Substitutions at the interface of a nanobody and an Xcc1710-like protein

The target, an Xcc1710-like domain-containing protein from Pseudomonadota: MSPRMDNEPTTNMIREFSRSRVMIGSRSFDTSFIVTPDTVISPWLRKNRQTLSSSDLLPLLALDVDILLVGTGPTQEIPNPSVYRAFVDQGISIEFMDSVAACRTYNILAGEQRRVGAGITLPVE

The starting binder, a nanobody (VHH): QLQLVESGGGLVQAGGSMRLSCAASRNIASFRVGWHRQAPGKQRELVAKINRDTPFNADSVKGRFTISRDNTKNTVYLQMNSLKVEDTAVYYCAAVDGSRNARYWGQGTQVTVSS

Folding the sequences together gives this model.
């Protein structure tokens, strides 16, 4: 018999996003954040614009998800593979893209009830 | 269909050790497996997980707990050392079949750490 771990109907969806502001449900975020269907963590990073390190991604590794999206701001910035090796070792798909693409892809995957998480940096666009 | 059965829980004094086992009803070598816990009134939290031979521990248990698996016995283990009262919880085994987007849970085993 499996426990009922997430019997709440509400799923975190990114409703609106602009240069410096993102809405998830009724909550507003003006700094970097991490989102999963069940959880929102804010702030994620000390600064919205920084080169991502392995330590920056560590909170994402602790998430119970299969797919991770990282929104790197207005443009895609893919880090050196050594930065995200730990995710590959754990069998977690991790993709780096601009923050708009990450927000949109997150919503699609979360709406399909996939085990997805996203770390989003600002500004989004 | 996969069934998971936890065992090894019980009462232990703070500072003590305990080993949890999770027996799977079939081969789970290709699954990501892990342990979660839920204390009364708190959300379930990840404790440790392992993919193939690569473990990960949550910060709250890092250095004290060790996840391992024996694929010949279809069994996952959680060795818990230096136990603290705050480790008191129901511990659940989980296995994830990523190819089917399916997660399976055991029924849980109670761990109670007394001061």
């Amino acid at each position: 018999m499996s426990p009922r771990m997430d019997n709440e109907p509400t799923t975190n969806m990114i409703r609106e996003f602009s240069r410096s502001r993102v809405m998830i449900g009724s909550r507003s975020f003006d700094t970097s954040f991490i989102v999963t269907p069940d959880t929102v963590i804010s702030p994620w990073l000390r600064k919205n614009r920084q080169t991502l390190s392995s330590s920056d991604l560590l909170p994402l590794l602790a998430l119970d998800v299969d797919i991770l999206l990282v929104g790197t701001g207005p443009t895609q910035e893919i880090p050196n593979p050594s930065v995200y090796r730990a995710f590959v070792d754990q069998g977690i798909s991790i993709e780096f893209m601009d923050s708009v693409a990450a927000c949109r892809t997150y919503n699609i995957l979360a709406g399909e009830q996939r085990r997805v998480g996203a770390g989003i940096t600002l500004p989004v666009e | 269909q996969l069934q998971l059965v936890e065992s090894g829980g019980g009462l232990v004094q703070a500072g003590g050790s305990m080993r949890l086992s999770c027996a799977a009803s079939r081969n789970i070598a290709s699954f990501r497996v892990g342990w979660h816990r839920q204390a009364p009134g708190k959300q379930r939290e990840l404790v440790a997980k392992i993919n193939r031979d690569t473990p990960f521990n949550a910060d709250s248990v890092k250095g004290r707990f060790t996840i391992s698996r024996d694929n010949t016995k279809n069994t996952v283990y959680l060795q818990m050392n230096s136990l603290k009262v705050e480790d008191t919880a129901v511990y659940y085994c989980a296995a994830v079949d990523g190819s089917r987007n399916a997660r399976y849970w055991g029924q849980g085993t109670q761990v109670t750490v007394s001061s």

The site comprised two helix-and-loop stretches of the target, Leu61 to Asp66 and Val88 to Ile92, together with loop residues Arg114 and Arg115. It offered nonpolar side chains, accessible backbone and charges of both signs. Numbering is sequential along each chain and follows no antibody scheme.

All structures and changes in binding were computed, and none was measured. Each variant was built on, and compared with, the best design so far, called the template.

1. N51Y/R103H. Binder Asn51, in CDR2, hydrogen-bonded to the target's Asp89 backbone and touched Gln90; binder Arg103, in CDR3, paired with target Asp64 but lay against Arg115. The substitutions were predicted to help binding, and the variant became the template. Tyr51 rested on target Gln90 and Gly91, His103 stayed against Arg115, and binder Arg32 gained hydrogen bonds to the Gln90 and Gly91 backbone while nearing Arg115. Broader packing or reduced repulsion at 103 may have outweighed the lost bonds, though neither substitution was tested alone.

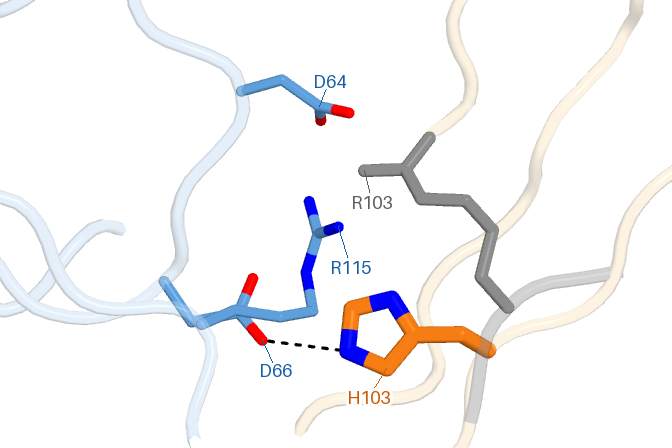
R103H with target Asp64, Asp66 and Arg115; close-ups show the old side chain gray, the new one orange and target residues blue. Throughout, dashed lines are the polar contacts of just the one model drawn; the discussion ignores those that don't recur across predictions.

2. T54H/F56M. In CDR2, Thr54 touched target Asp89 and made a backbone hydrogen bond to Gln90, while Phe56 covered target Leu61 and Ala62. As modelled, the variant was probably looser than the template. Both new residues kept these partners, but binder Arg32 lost its bond to Gln90. Poorer packing at either position could have been responsible.

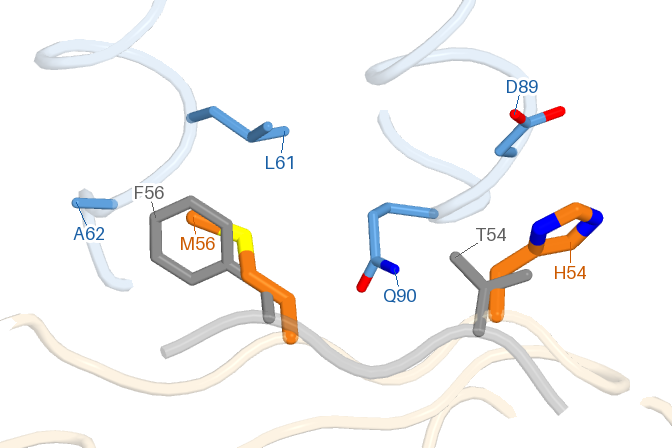
T54H/F56M with target Leu61, Ala62, Asp89 and Gln90.

3. K49N/F56P. Lys49, in CDR2, hydrogen-bonded to the target backbone at Leu61 and Leu63 and leaned on Gln90; binder Phe56 covered Leu61 and Ala62. Predicted binding was sharply down. No reliable bound arrangement emerged. Asparagine may have been too short, or proline may have distorted the binder's backbone.

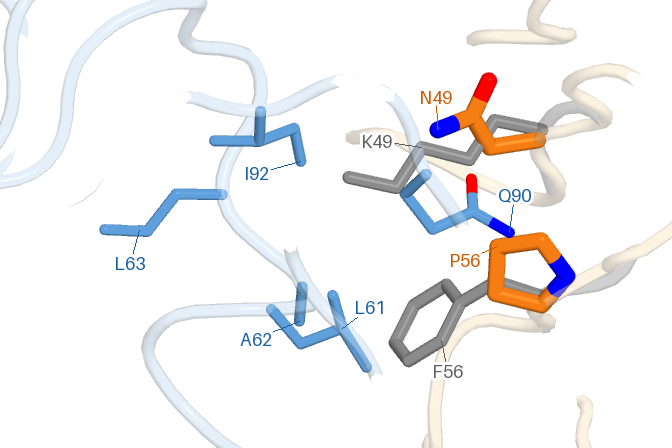
K49N/F56P laid onto the template's pose, with target Leu61, Ala62, Leu63, Gln90 and Ile92.

4. V96K. Val96, in CDR3, only grazed target Asp66 and Arg115. The substitution was expected to hurt binding. Lys96 settled near Arg115 without pairing with Asp66, which suggested repulsion between positive charges.

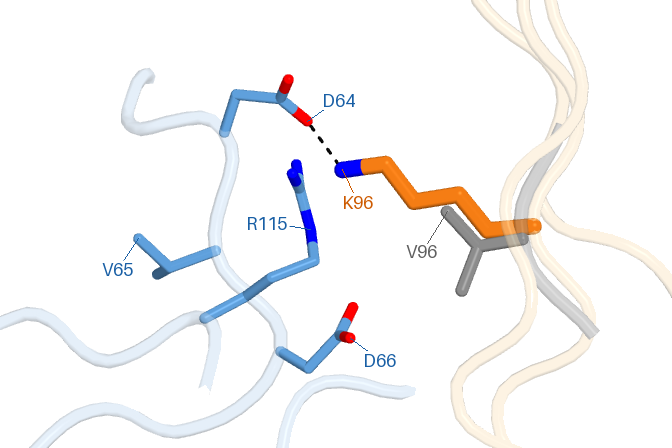
V96K with target Asp64, Val65, Asp66 and Arg115.

5. R32Y/T54V. Arg32, in CDR1, formed a salt bridge with target Asp66 and bonded to the backbone of Val65, Gln90 and Gly91; binder Thr54 met Asp89 and Gln90. The prediction was for a far looser complex than the template's. The binder could not be placed with confidence. Losing arginine's polar network was a plausible cause, but valine's share remained unknown.

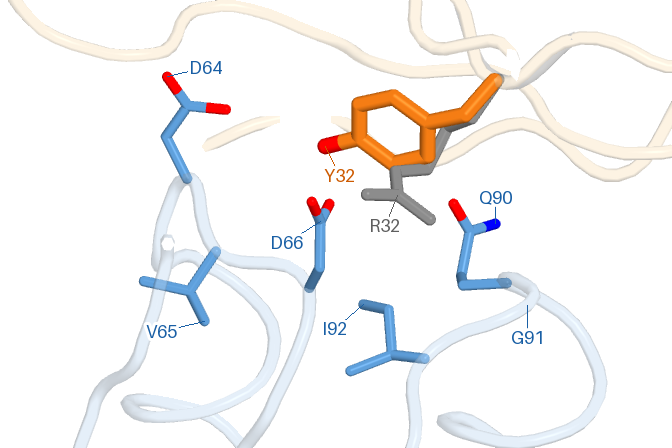
R32Y laid onto the template's pose, with target Asp64 to Asp66 and Gln90 to Ile92.

6. K49T. Binder Lys49 reached the backbone of target Leu61 and Leu63. Computed binding fell steeply. This substitution alone left no dependable pose, presumably because short, neutral threonine could not replace an amine extended toward backbone carbonyls.

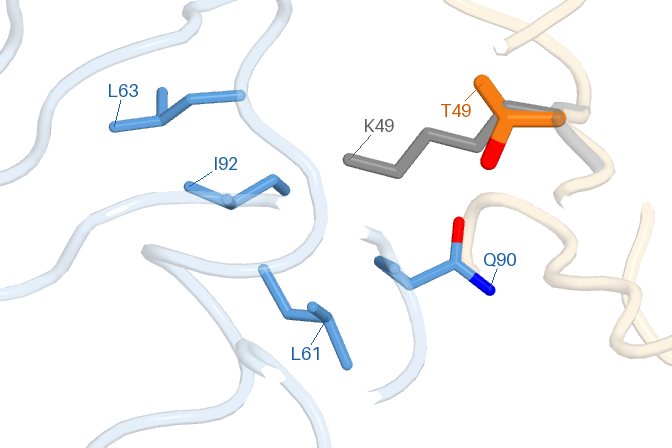
K49T laid onto the template's pose, with target Leu61, Leu63, Gln90 and Ile92.

7. K49T/N101Y. The same replacement of the backbone-binding lysine accompanied one at CDR3 Asn101, which brushed target Asp66 and Arg114. The pair was predicted to hurt binding badly. The pose was again uncertain: K49T had sufficed for that, and a peripheral tyrosine evidently did not compensate.

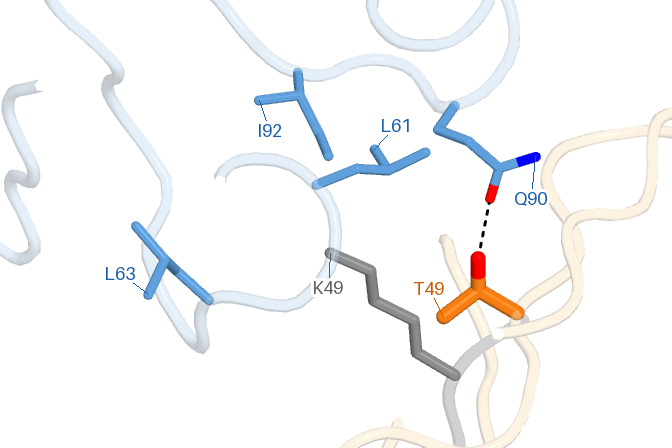
K49T with target Leu61, Leu63, Gln90 and Ile92.

8. Y51Q. Binder Tyr51 lay across target Gln90 and Gly91. The modelled variant was probably looser than the template. Gln51 touched Asp89 and Gln90 but left Gly91, suggesting that a flat ring better covered the backbone exposed at glycine.

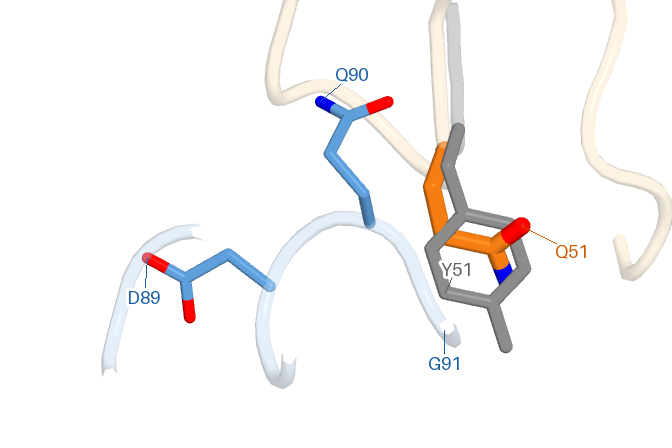
Y51Q with target Asp89, Gln90 and Gly91.

9. F56Y. Binder Phe56 sat against target Leu61 and Ala62. Predicted binding was essentially flat, and the template was kept. Tyr56 made the same contacts, its hydroxyl apparently adding little on this nonpolar patch.

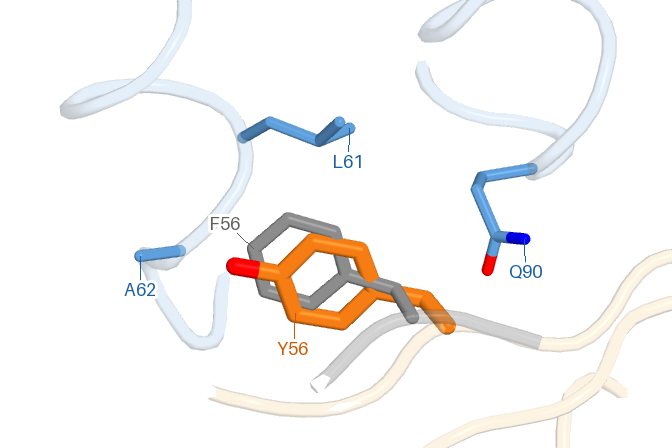
F56Y with target Leu61, Ala62 and Gln90.

10. F56L. The binder's ring over target Leu61 and Ala62 gave way to a branched side chain. This was computed to hurt binding. Leu56 touched Leu61 and Gln90 but no longer Ala62, so hydrophobicity without breadth seemed insufficient.

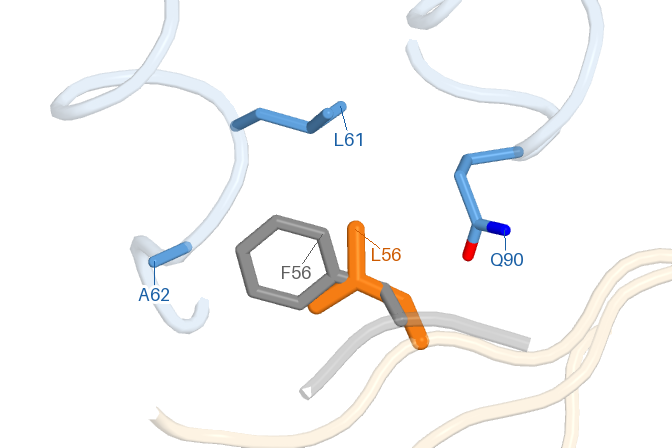
F56L with target Leu61, Ala62 and Gln90.

11. T54R/H103Y. Binder Thr54 adjoined target Asp89 and Gln90, and binder His103 rested on target Arg115. The variant was expected to be much looser than the template. No trustworthy pose was found. Either larger side chain might have crowded the interface, but there were no contacts to judge by.

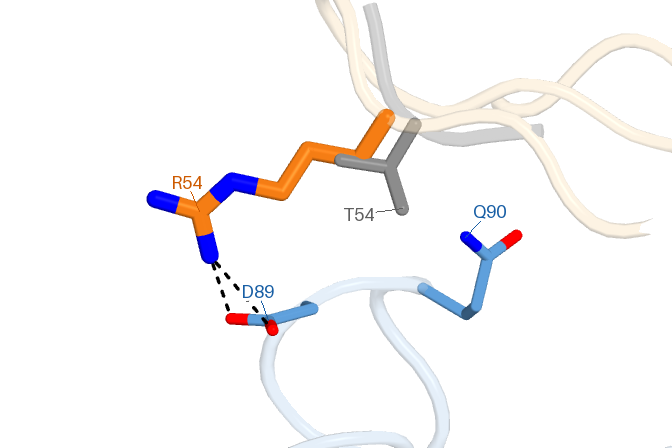
T54R with target Asp89 and Gln90.

12. H103W. Binder His103 touched only target Arg115. Computed binding was down. Yet Trp103 added contacts with target Asp64, Val65 and Asp66, including a hydrogen bond to Asp66. Binder Arg32 meanwhile met target Ile92 and lost its bond to Gln90, so the bulky indole may have disturbed a better interaction.

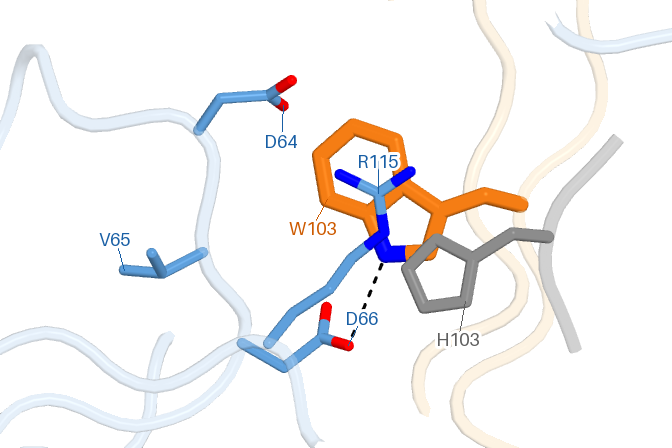
H103W with target Asp64, Val65, Asp66 and Arg115.

13. K49W/T54S. Binder Lys49 bonded to the target's Leu61 and Leu63 backbone, and binder Thr54 lay against Asp89. The substitutions were predicted to hurt binding severely. No convincing complex resulted, as with every other replacement of Lys49. Loss of its amine was the likelier cause, although serine may have contributed.

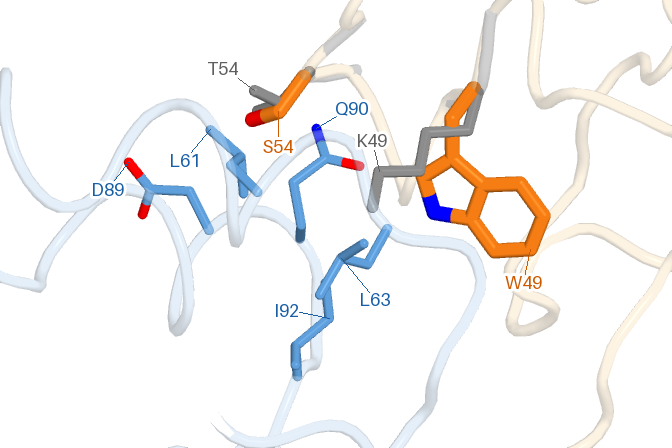
K49W/T54S laid onto the template's pose, with target Leu61, Leu63, Asp89, Gln90 and Ile92.

14. F56W. Binder Phe56 covered the target's helical Leu61 and Ala62. The variant was modelled as far tighter than the template and replaced it. Trp56 had the same partners, so no new contact explained the gain. Its wider ring probably covered them more fully, consistent with tyrosine matching phenylalanine and leucine falling short.

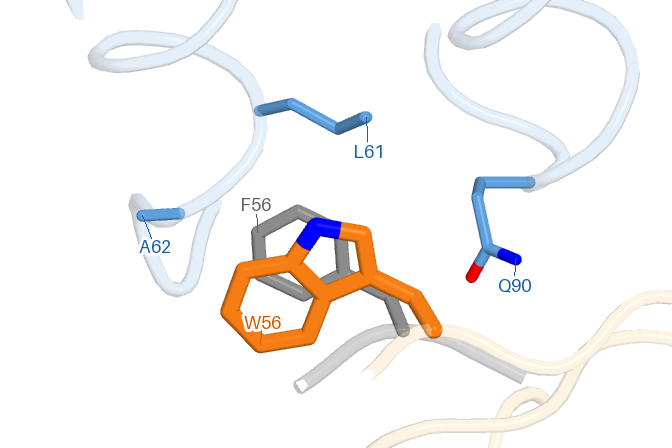
F56W with target Leu61, Ala62 and Gln90.

15. T54G. Binder Thr54 pressed on target Asp89 and made a backbone bond to Gln90. Predicted binding dropped sharply. Gly54 kept the bond but lost the packing, and the binder shifted, breaking hydrogen bonds from its Arg32 to target Val65 and from its framework His36 to target Asp64. Threonine may have braced the whole interface in a way that flexible glycine could not.

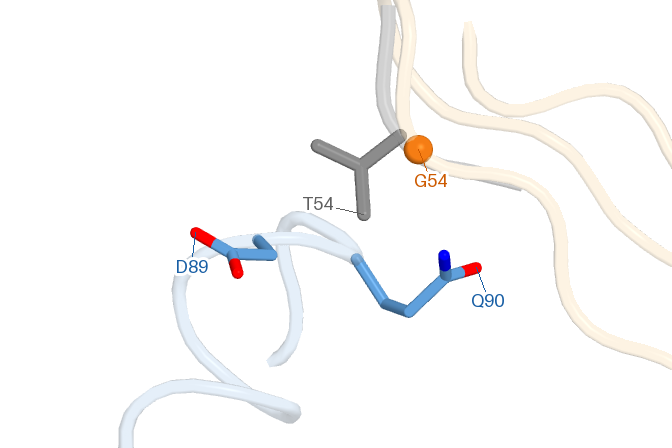
T54G with target Asp89 and Gln90.

16. G98L. Gly98, in CDR3, had no persistent contact with the target. The substitution was predicted to help binding and was carried forward. Leu98 lay against target Asp66 and Gly91, probably filling vacant space between the two loops.

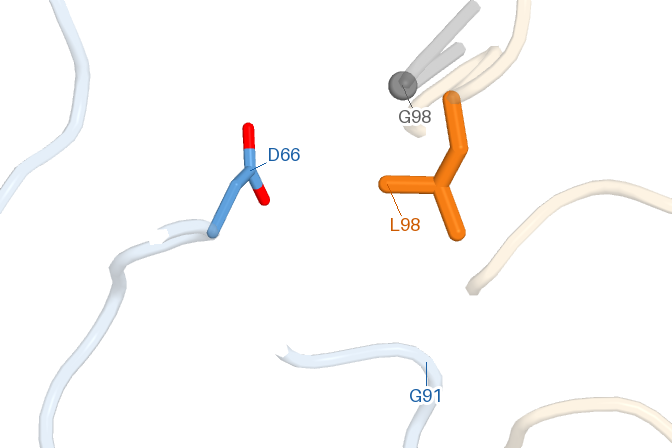
G98L with target Asp66 and Gly91.

17. W56F. Binder Trp56, over target Leu61 and Ala62, was returned to phenylalanine. The computed complex was far looser than the template's. Phe56 kept both partners and binder Leu46 came against Ala62, but binder Leu98 lost target Asp66. The reversal supported the inference that the larger ring fitted better.

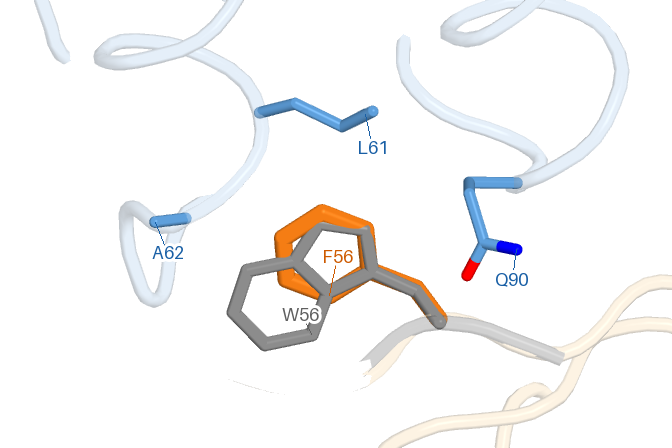
W56F with target Leu61, Ala62 and Gln90.

The best design was variant 16, carrying N51Y/F56W/G98L/R103H. It was predicted to bind far better than the starting nanobody, through a confidently modelled interface.

Its sequence: QLQLVESGGGLVQAGGSMRLSCAASRNIASFRVGWHRQAPGKQRELVAKIYRDTPWNADSVKGRFTISRDNTKNTVYLQMNSLKVEDTAVYYCAAVDLSRNAHYWGQGTQVTVSS

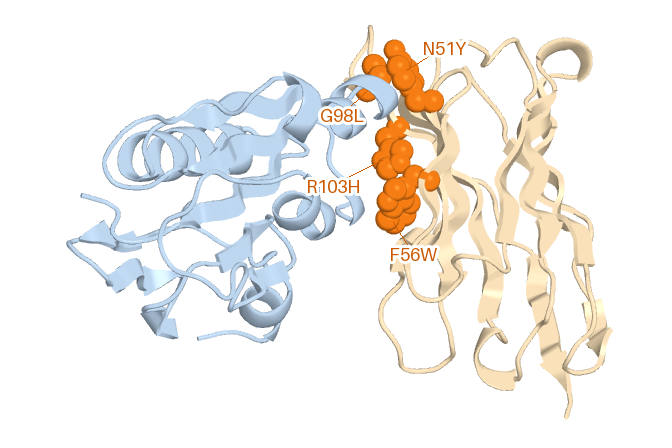
The final complex, with the target pale blue, the binder pale orange and the side chains that differ from the start as orange spheres.

Against this target, the predictions favored polar anchors combined with broad packing. On the binder, position 49 called for lysine to reach the backbone at target Leu61, and position 54 for threonine against target Asp89. Arginine at 32 engaged target Asp66 and nearby backbone, although it was never replaced alone. The preferred packing came from tryptophan at 56 over target Leu61 and Ala62, tyrosine at 51 over Gln90 and Gly91, and leucine at 98 against Asp66 and Gly91, with a compact histidine at 103 beside target Arg115.

The predictions disfavored replacing binder Lys49, removing the side chain at 54, shrinking the ring at 56, or placing a positive charge at 96 near target Arg115. They also disfavored tryptophan at 103, where touching more of the target came with weaker computed binding.